Side-chain edits in a minibinder against a tail terminator

The target was a tail terminator, a protein of the kind that caps a bacteriophage tail. Its site was a face of β-strands bordered by loops. All structures and binding outcomes described here were computed, not measured.

Target sequence: MAHLRTQIFDAVKARLVAIPTFAEPEKVVRGRKGAIRQEKLPALTLTWSDSNEPASMRPSSGPNGEDGYDRSLPLSIVVHLRDDDPELEFDEICVEVEAAMGSDIQLGGLVIEALLESERHFVNNQTGTSLGAGSINYRIAYKTLAADPQQAAL

Starting binder, 64 residues: SEEERQKKIKEGKKVLIEAIKNLKGPKSVKLEKLEEIFLDAIARRDFIFAEAAFNVWYQLLKEQ

Computed backbone of the complex, before any changes:
């Protein structure tokens, strides 16, 4: 069984690949290597910051009185856009991603809540060309058993 | 302010351009490094530096 954080990434990926735009292989990836081929765009990369995931010990807070850790995962859905009209495409992708994530903010009971934190659109303005990327940033509150970070302590 | 934000983006771009000049390897290696820097900046919620990295990445991508 994987760490609960890995399970959360897998649950997010499963929801995103259900979106027809991202259903093809390699459209949604955690930890991409190499450049994304143009014909694979638009595409999503899942990432997080290990320097920005706080944890708080909660003694005896598990379902059987076990110790637990409340954790806050800063998960970003990075959007890689085609270079034709990326600003309009970003808004449409945000609709699909936010609908997929917002339909069940508990990710099937895996987490306490997965909340949208911010959205950013990146456009190169120096050339007058609209080529874009974006990020759809979530903060995911979850809880693990202190002695077993593979298990949700919900 | 927007003026101060743009100044910080330009400063970040200069740092990244210098770092990429010092990186050994083909254009594809430099692009991968910039993508890594971009993803890391987004993960840290450093959106000013993320924008700088995106701009340098785009400039390099479009070079002949």
């Amino acid at each position: 069984m994987a760490h609960l954080r890995t399970q959360i990434f897998d649950a997010v990926k499963a929801r995103l690949v259900a979106i027809p735009t991202f259903a093809e292989p390699e459209k949604v990836v955690r930890g991409r290597k190499g450049a994304i081929r143009q014909e694979k765009l638009p595409a999503l990369t899942l990432t997080w910051s290990d320097s920005n995931e706080p944890a708080s010990m909660r003694p005896s807070s598990g379902p059987n009185g076990e110790d637990g850790y409340d954790r806050s995962l800063p998960l970003s859905i990075v959007v890689h856009l085609r270079d034709d009209d990326p600003e309009l495409e970003f808004d449409e992708i945000c609709v699909e991603v936010e609908a997929a994530m917002g339909s069940d903010i508990q990710l099937g009971g895996l987490v306490i809540e997965a909340l949208l934190e911010s959205e950013r659109h990146f456009v190169n303005n120096q050339t007058g060309t609209s080529l874009g990327a974006g990020s759809i940033n979530y903060r995911i509150a979850y809880k693990t058993l202190a002695a077993d970070p593979q298990q949700a302590a919900l | 302010s927007e003026e101060e934000r743009q100044k910080k983006i330009k400063e970040g771009k200069k740092v990244l351009i210098e770092a990429i000049k010092n990186l050994k390897g083909p254009k594809s290696v430099k692009l991968e490094k910039l993508e890594e820097i971009f993803l890391d900046a987004i993960a840290r919620r450093d959106f000013i530096f993320a924008e700088a990295a995106f701009n340098v990445w785009y400039q390099l991508l479009k070079e002949q």

The binder began with its second and third helices, and the loop joining them, against this face. Its Phe38, Leu39, Ile42 and Phe54 covered a largely hydrophobic patch around target Val78 and Phe122. Each trial edited the best design so far and was compared with it.

1. Ile42 to Thr, Phe54 to His and Asn55 to Ser sharply lowered predicted affinity, and the complex could not be modelled reliably. Ile42 had rested on target Val78, Phe122 and Ser135, and Phe54 on Phe122 and its neighbours, while Asn55 was peripheral. More polar side chains probably suited this patch poorly, though no edit was isolated.

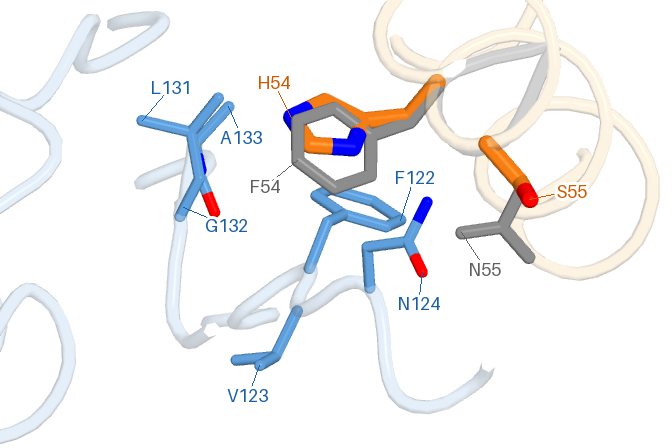
Phe54 to His and Asn55 to Ser, overlaid on the earlier pose near target Phe122 and Asn124, with old side chains gray, new ones orange and target residues blue. Here and below, any dashes link polar atoms that lie close in one sampled model; the text counts only contacts that most of the models share.

2. With Glu35 to Gln, in the second helix, the binder was predicted to bind more tightly. The glutamate had only grazed the target loop at Gly34, whereas the glutamine hydrogen-bonded to that residue's backbone. An amide can donate a hydrogen bond and a carboxylate cannot, which may explain the gain. The edit was carried forward.

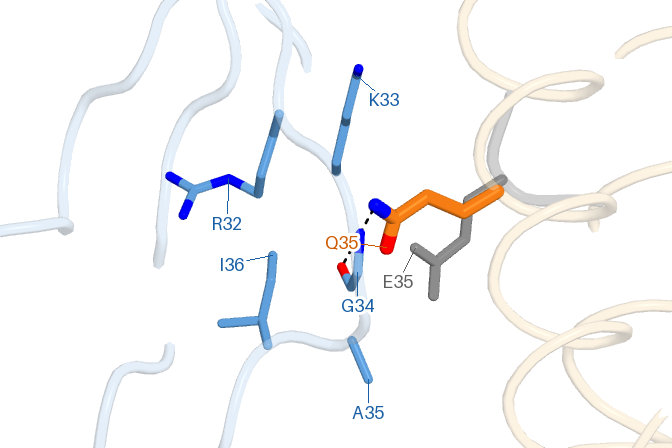
Glu35 to Gln beside the target loop from Arg32 to Ile36.

3. Ile42 to Tyr with Arg45 to Ser was predicted to bind far more weakly, leaving the binder's placement uncertain. From the binder's loop, Arg45 had formed a salt bridge with target Glu117 and hydrogen bonds to Ser76 and the Tyr138 backbone. Serine is uncharged and probably too short to replace it, and tyrosine may have crowded the space Ile42 filled.

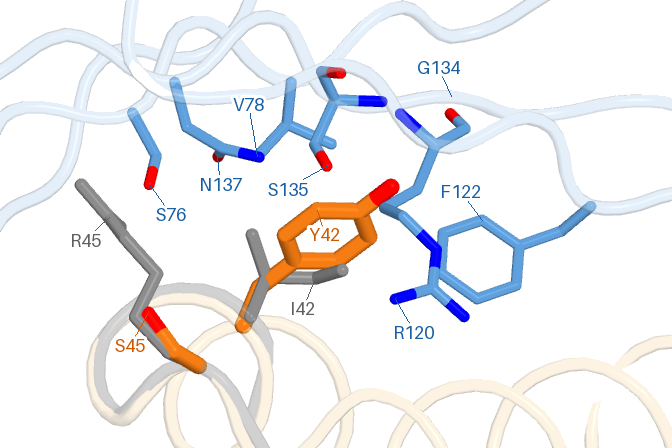
Ile42 to Tyr and Arg45 to Ser, overlaid on the earlier pose near target Ser76, Val78 and Phe122.

4. Predicted affinity fell steeply with Ile42 to Phe, Tyr58 to Leu and Gln59 to Arg, and no dependable complex emerged. Tyr58, in the third helix, had touched target Asn124 and Leu131 and hydrogen-bonded to Thr129; Gln59 had no lasting partner. Leucine lacks the hydroxyl, and a ring at position 42 may have fitted badly despite being hydrophobic.

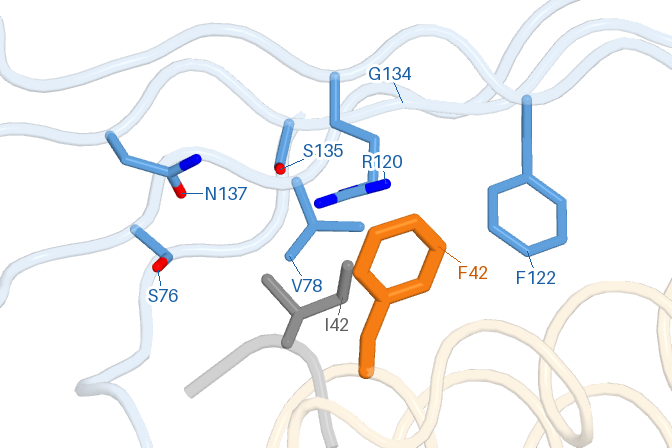
Ile42 to Phe near target Val78, Phe122 and Ser135.

5. Lys62 to Arg left predicted affinity about the same. The lysine, near the binder's C-terminus, had paired with target Asp83, while the arginine found no stable partner. That salt bridge therefore seemed to contribute little, and the edit was not kept.

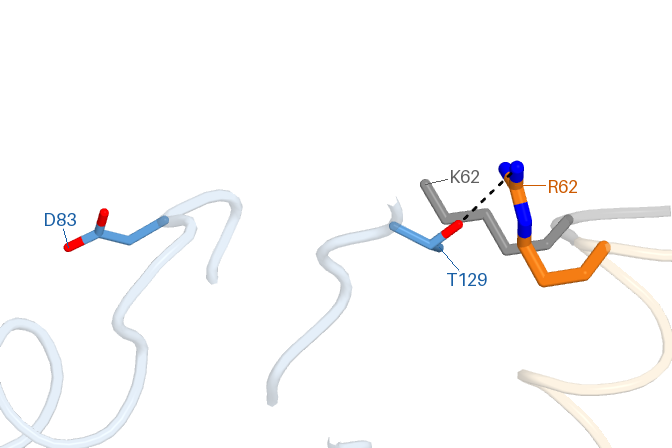
Lys62 to Arg near target Asp83 and Thr129.

6. Ala43 to Asn, Phe54 to His and Tyr58 to Gln gave much weaker predicted binding, with no trustworthy arrangement of the chains. Ala43, late in the second helix, had lain against target Trp48 and Ser49. Added bulk there, or lost hydrophobic surface on the third helix, could each have been responsible.

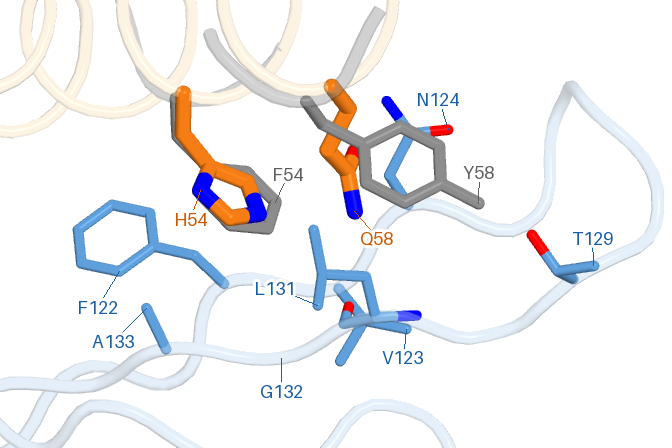
Phe54 to His and Tyr58 to Gln, overlaid on the earlier pose near target Phe122, Asn124 and Leu131.

7. Arg5 to Glu with Lys62 to Arg made no appreciable difference to predicted affinity. In the first helix, Glu5 replaced a like-charge approach to target Arg120 with a salt bridge, and binder Glu51 also paired with Arg120. Arg62 this time reached target Asp83 and Leu131. Such pairs may gain little when water competes for them, and neither edit was kept.

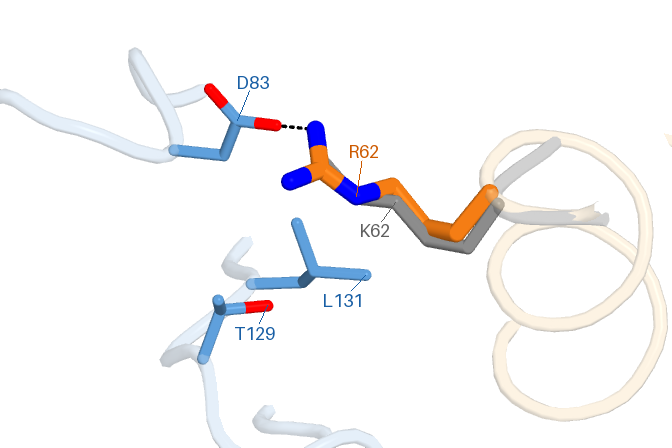
Lys62 to Arg near target Asp83, Thr129 and Leu131.

8. After Glu32 to Pro and Ala43 to Glu, predicted affinity dropped heavily and the binding geometry was unresolved. Glu32 had lain against target Gly34. Proline can disturb a helix, while glutamate brought length and charge to the alanine's close contact with the target strand.

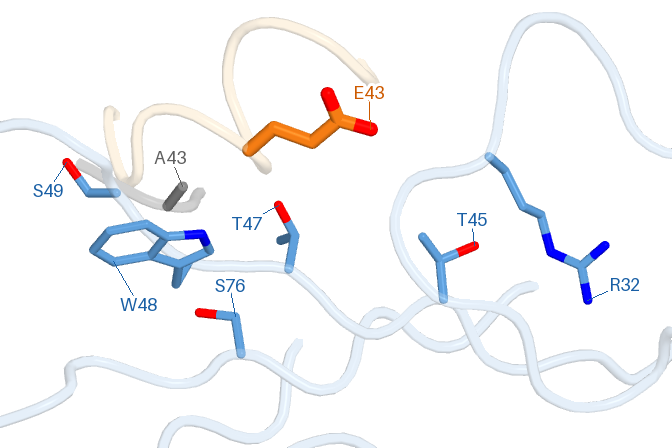
Ala43 to Glu near target Thr47, Trp48 and Ser49.

9. The variant with Gln35 to His, Arg45 to Val and Ala50 to Tyr was predicted to bind far more weakly and could not be placed with confidence. Valine could supply none of the polar bonds of Arg45. The other edits replaced the amide bonded to target Gly34 and put a large ring where a methyl group had met target Phe122.

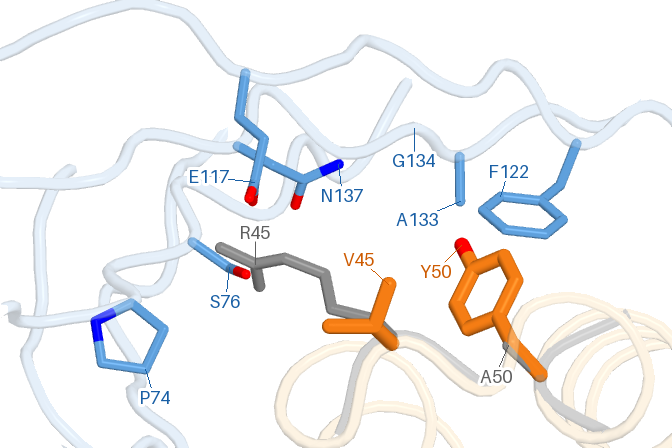
Arg45 to Val and Ala50 to Tyr, overlaid on the earlier pose near target Ser76, Glu117 and Phe122.

10. Glu32 to Asp, Phe38 to Met and Ile42 to Leu caused a large fall in predicted affinity, again without a reliable complex. Phe38 had covered target Phe122 and Ala133, next to Ile42. Each edit preserved charge or hydrophobicity, so side-chain shape probably mattered at one or more of these positions.

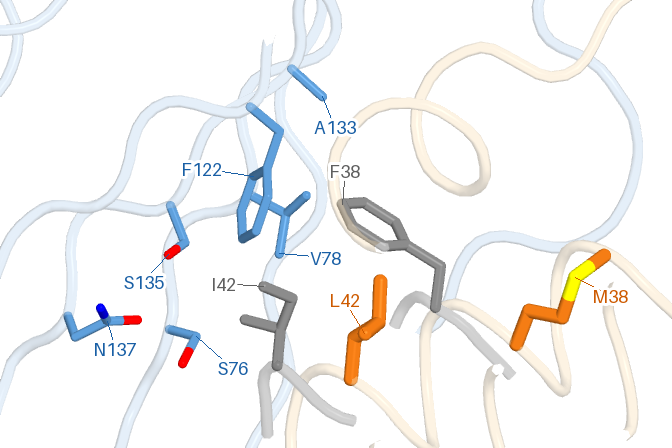
Ile42 to Leu and Phe38 to Met, overlaid on the earlier pose near target Val78, Phe122 and Ala133.

11. Ala43 to Tyr alone greatly weakened predicted binding, and the binder's position became uncertain. The alanine's place against target Trp48 and Ser49 apparently left too little room for an aromatic ring.

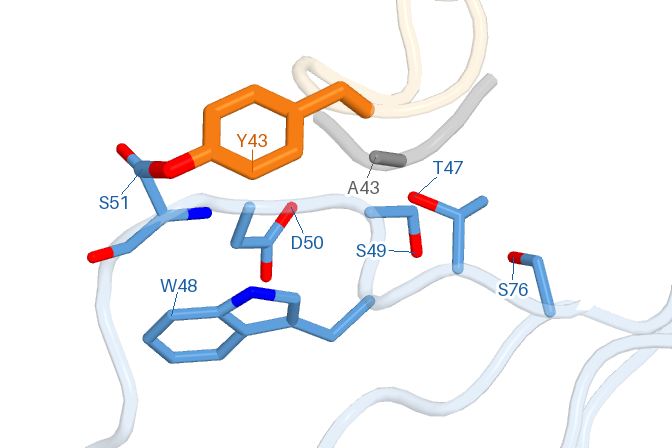
Ala43 to Tyr beside target Thr47 to Ser51.

12. Predicted affinity rose with Leu39 to Val and Asn55 to Gln. Leucine had touched target Thr45 and Val78; valine kept Val78 and met Thr47 instead, while binder Gln35 settled against target His80. Gln55 made no persistent contact. The shorter valine may have seated the second helix better, although it was not tested alone. Both edits were carried forward.

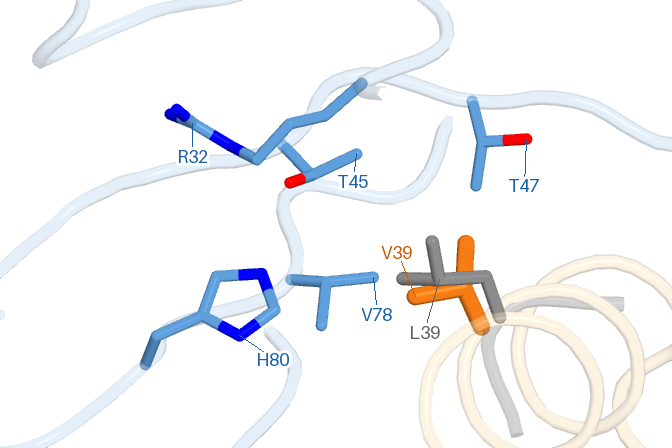
Leu39 to Val near target Thr45, Thr47, Val78 and His80.

13. Ala19 to Met, Tyr58 to Val and Leu61 to Tyr lowered predicted affinity severely. Position 19, in the first helix, stayed clear of the target. Val58 kept target Asn124 but gave up Thr129 and Leu131, and Tyr61 touched Leu131 as the leucine had. Binder Gln35 also left target His80. These modest changes did not clearly explain so large a fall.

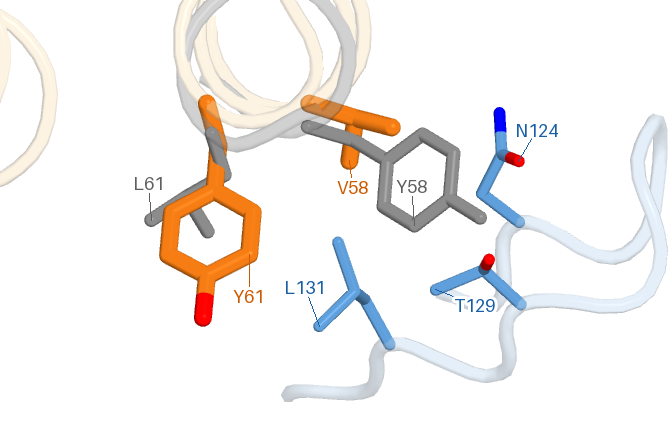
Tyr58 to Val and Leu61 to Tyr near target Asn124, Thr129 and Leu131.

14. With Glu51 to Lys, in the third helix, the binder was predicted to bind much more weakly. Lysine retained the contact with target Phe122 and even added a hydrogen bond to the Val123 backbone. However, it put positive charge near target Arg120, and binder Asp40 came close to target Asp50. Charge repulsion plausibly outweighed the new bond.

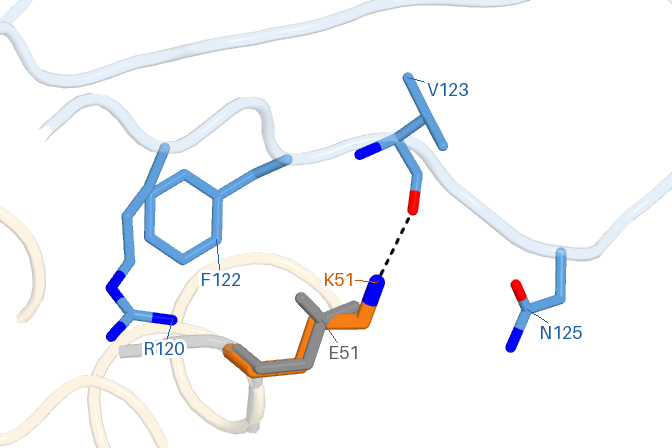
Glu51 to Lys near target Arg120, Phe122 and Val123.

15. Ala43 to Leu with Phe54 to Tyr brought a steep decline in predicted affinity and no credible binding mode. Leucine enlarged the side chain facing target Trp48 and Ser49, while tyrosine added a hydroxyl to the ring lying on target Phe122 and Ala133. Crowding at position 43 might have been enough by itself.

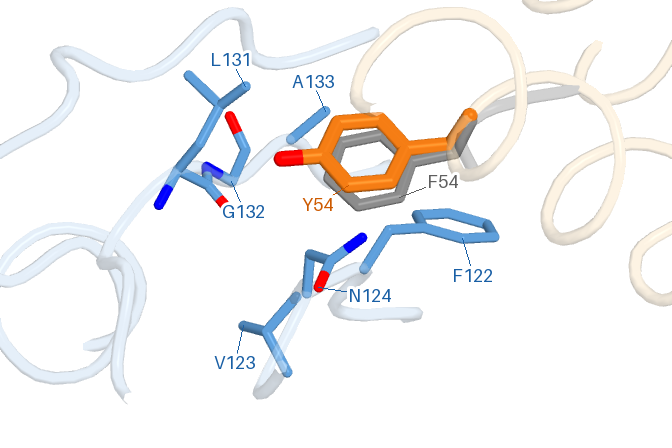
Phe54 to Tyr, overlaid on the earlier pose near target Phe122, Gly132 and Ala133.

16. Ala43 to Ile was predicted to bind far more weakly, and the interface could not be modelled dependably. Like tyrosine, isoleucine had this effect unaccompanied, which pointed to size as the difficulty beside target Trp48 and Ser49.

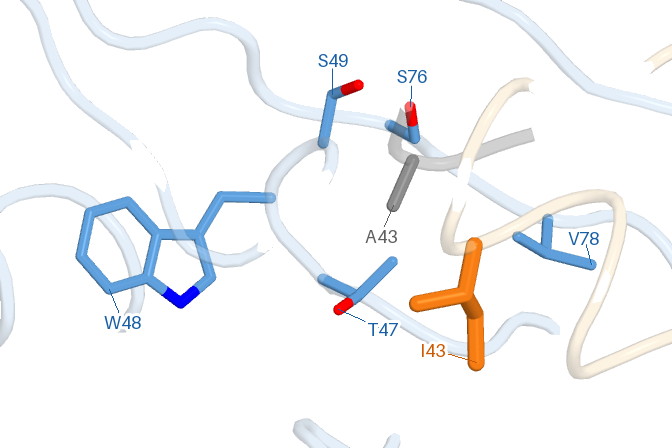
Ala43 to Ile near target Thr47, Trp48, Ser49 and Ser76.

17. Ala43 to Gly, Tyr58 to Ala and Lys62 to Arg raised predicted affinity. Glycine only brushed the target strands, and binder Phe38 now reached target Val78, perhaps because the helix sat closer. Ala58 retained only target Asn124, so the tyrosine ring was evidently dispensable here. Arg62 lay against target Gln126 and Thr129, where lysine had merely skimmed Thr129. No single edit could be credited, and all were carried forward.

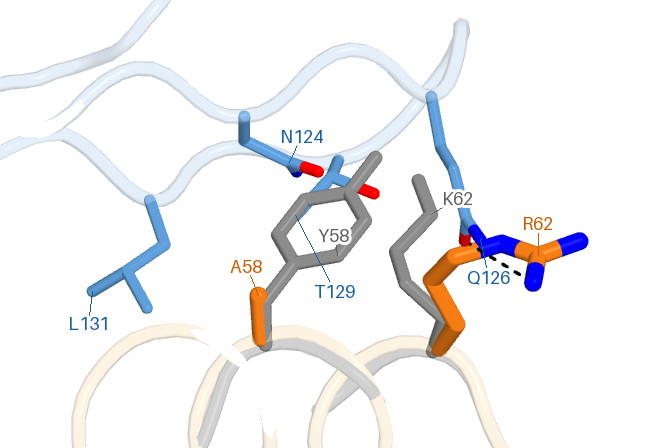
Tyr58 to Ala and Lys62 to Arg near target Asn124, Gln126, Thr129 and Leu131.

18. Predicted affinity fell sharply with Arg44 to Lys and Phe54 to Ser. Lys44, ending the second helix, gained a backbone hydrogen bond to target Ser49, which arginine had hardly touched. Ser54 kept target Phe122 and hydrogen-bonded to Asn124, but lost Val123 and Leu131 to Ala133. The binder shifted, and its Glu32 and Gln35 lost their contacts with target Gly34. The new bonds apparently could not replace the ring's broad packing.

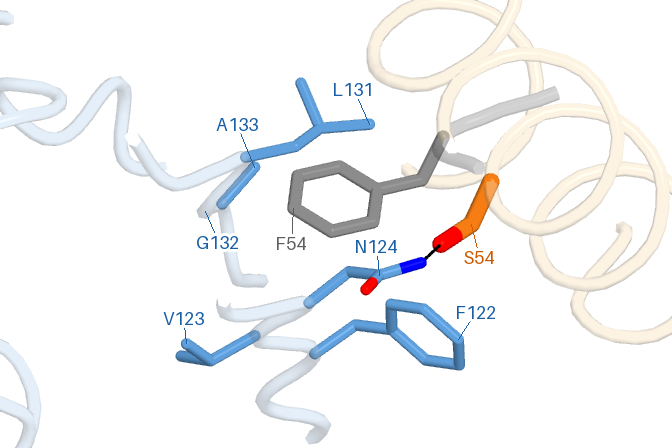
Phe54 to Ser near target Phe122 to Asn124 and Leu131 to Ala133.

19. The binder with Gln35 to Tyr and Arg62 to Ala was predicted to bind more weakly. Tyrosine spread across target Arg32, Gly34, Ala35 and His80 and hydrogen-bonded to Thr45, but gave up the bond to the Gly34 backbone. Ala62 kept target Thr129 and lost Gln126, and binder Phe38 left target Val78. Either edit could have caused the fall.

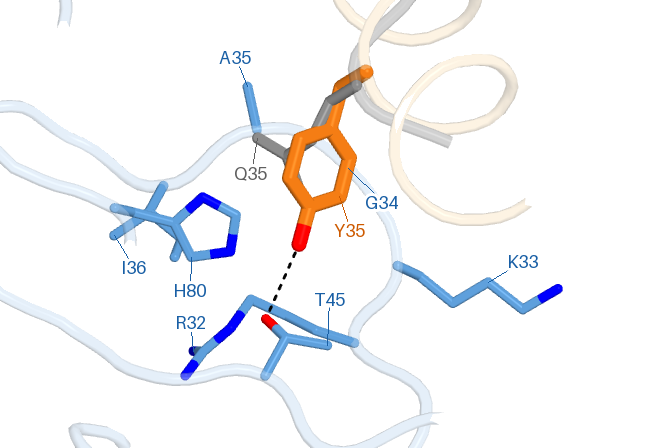
Gln35 to Tyr near target Arg32 to Ile36, Thr45 and His80.

The best design overall came from trial 17 and was predicted to bind far more tightly than the starting binder. It carried Gln35, Val39, Gly43, Gln55, Ala58 and Arg62.

Final binder sequence: SEEERQKKIKEGKKVLIEAIKNLKGPKSVKLEKLQEIFVDAIGRRDFIFAEAAFQVWAQLLREQ

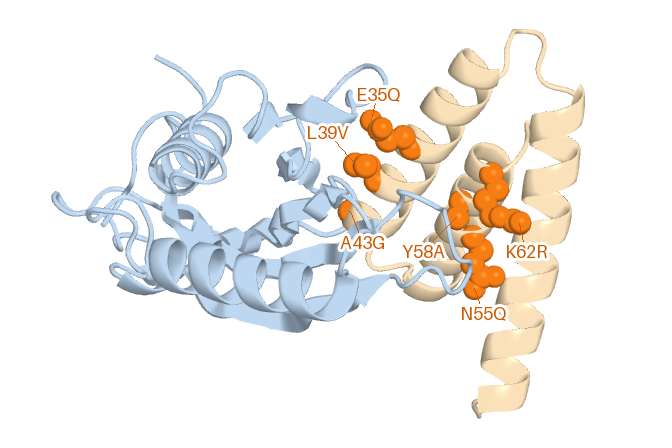
The final complex, with the target pale blue, the binder pale orange and side chains that differ from the start as orange spheres.

The predictions favored a closely fitted hydrophobic centre, with binder Phe38, Val39, Ile42 and Phe54 covering the target from Val78 across Phe122 to Leu131. Every variant replacing Ile42 or Phe54 had much lower predicted affinity, although each included other edits. Around this centre, they favored an amide at binder position 35 for the target Gly34 backbone, an arginine at 45 for target Glu117, Ser76 and Tyr138, and a glutamate at 51 near target Arg120. Position 43 suited only glycine or alanine among the residues tried, whereas positions 5, 58 and 62 were more tolerant.

The predictions argued against bulk facing target Trp48 and Ser49, against lysine at binder position 51, and against trading central hydrophobic packing for polar bonds. Extra salt bridges at the rim brought no predicted benefit.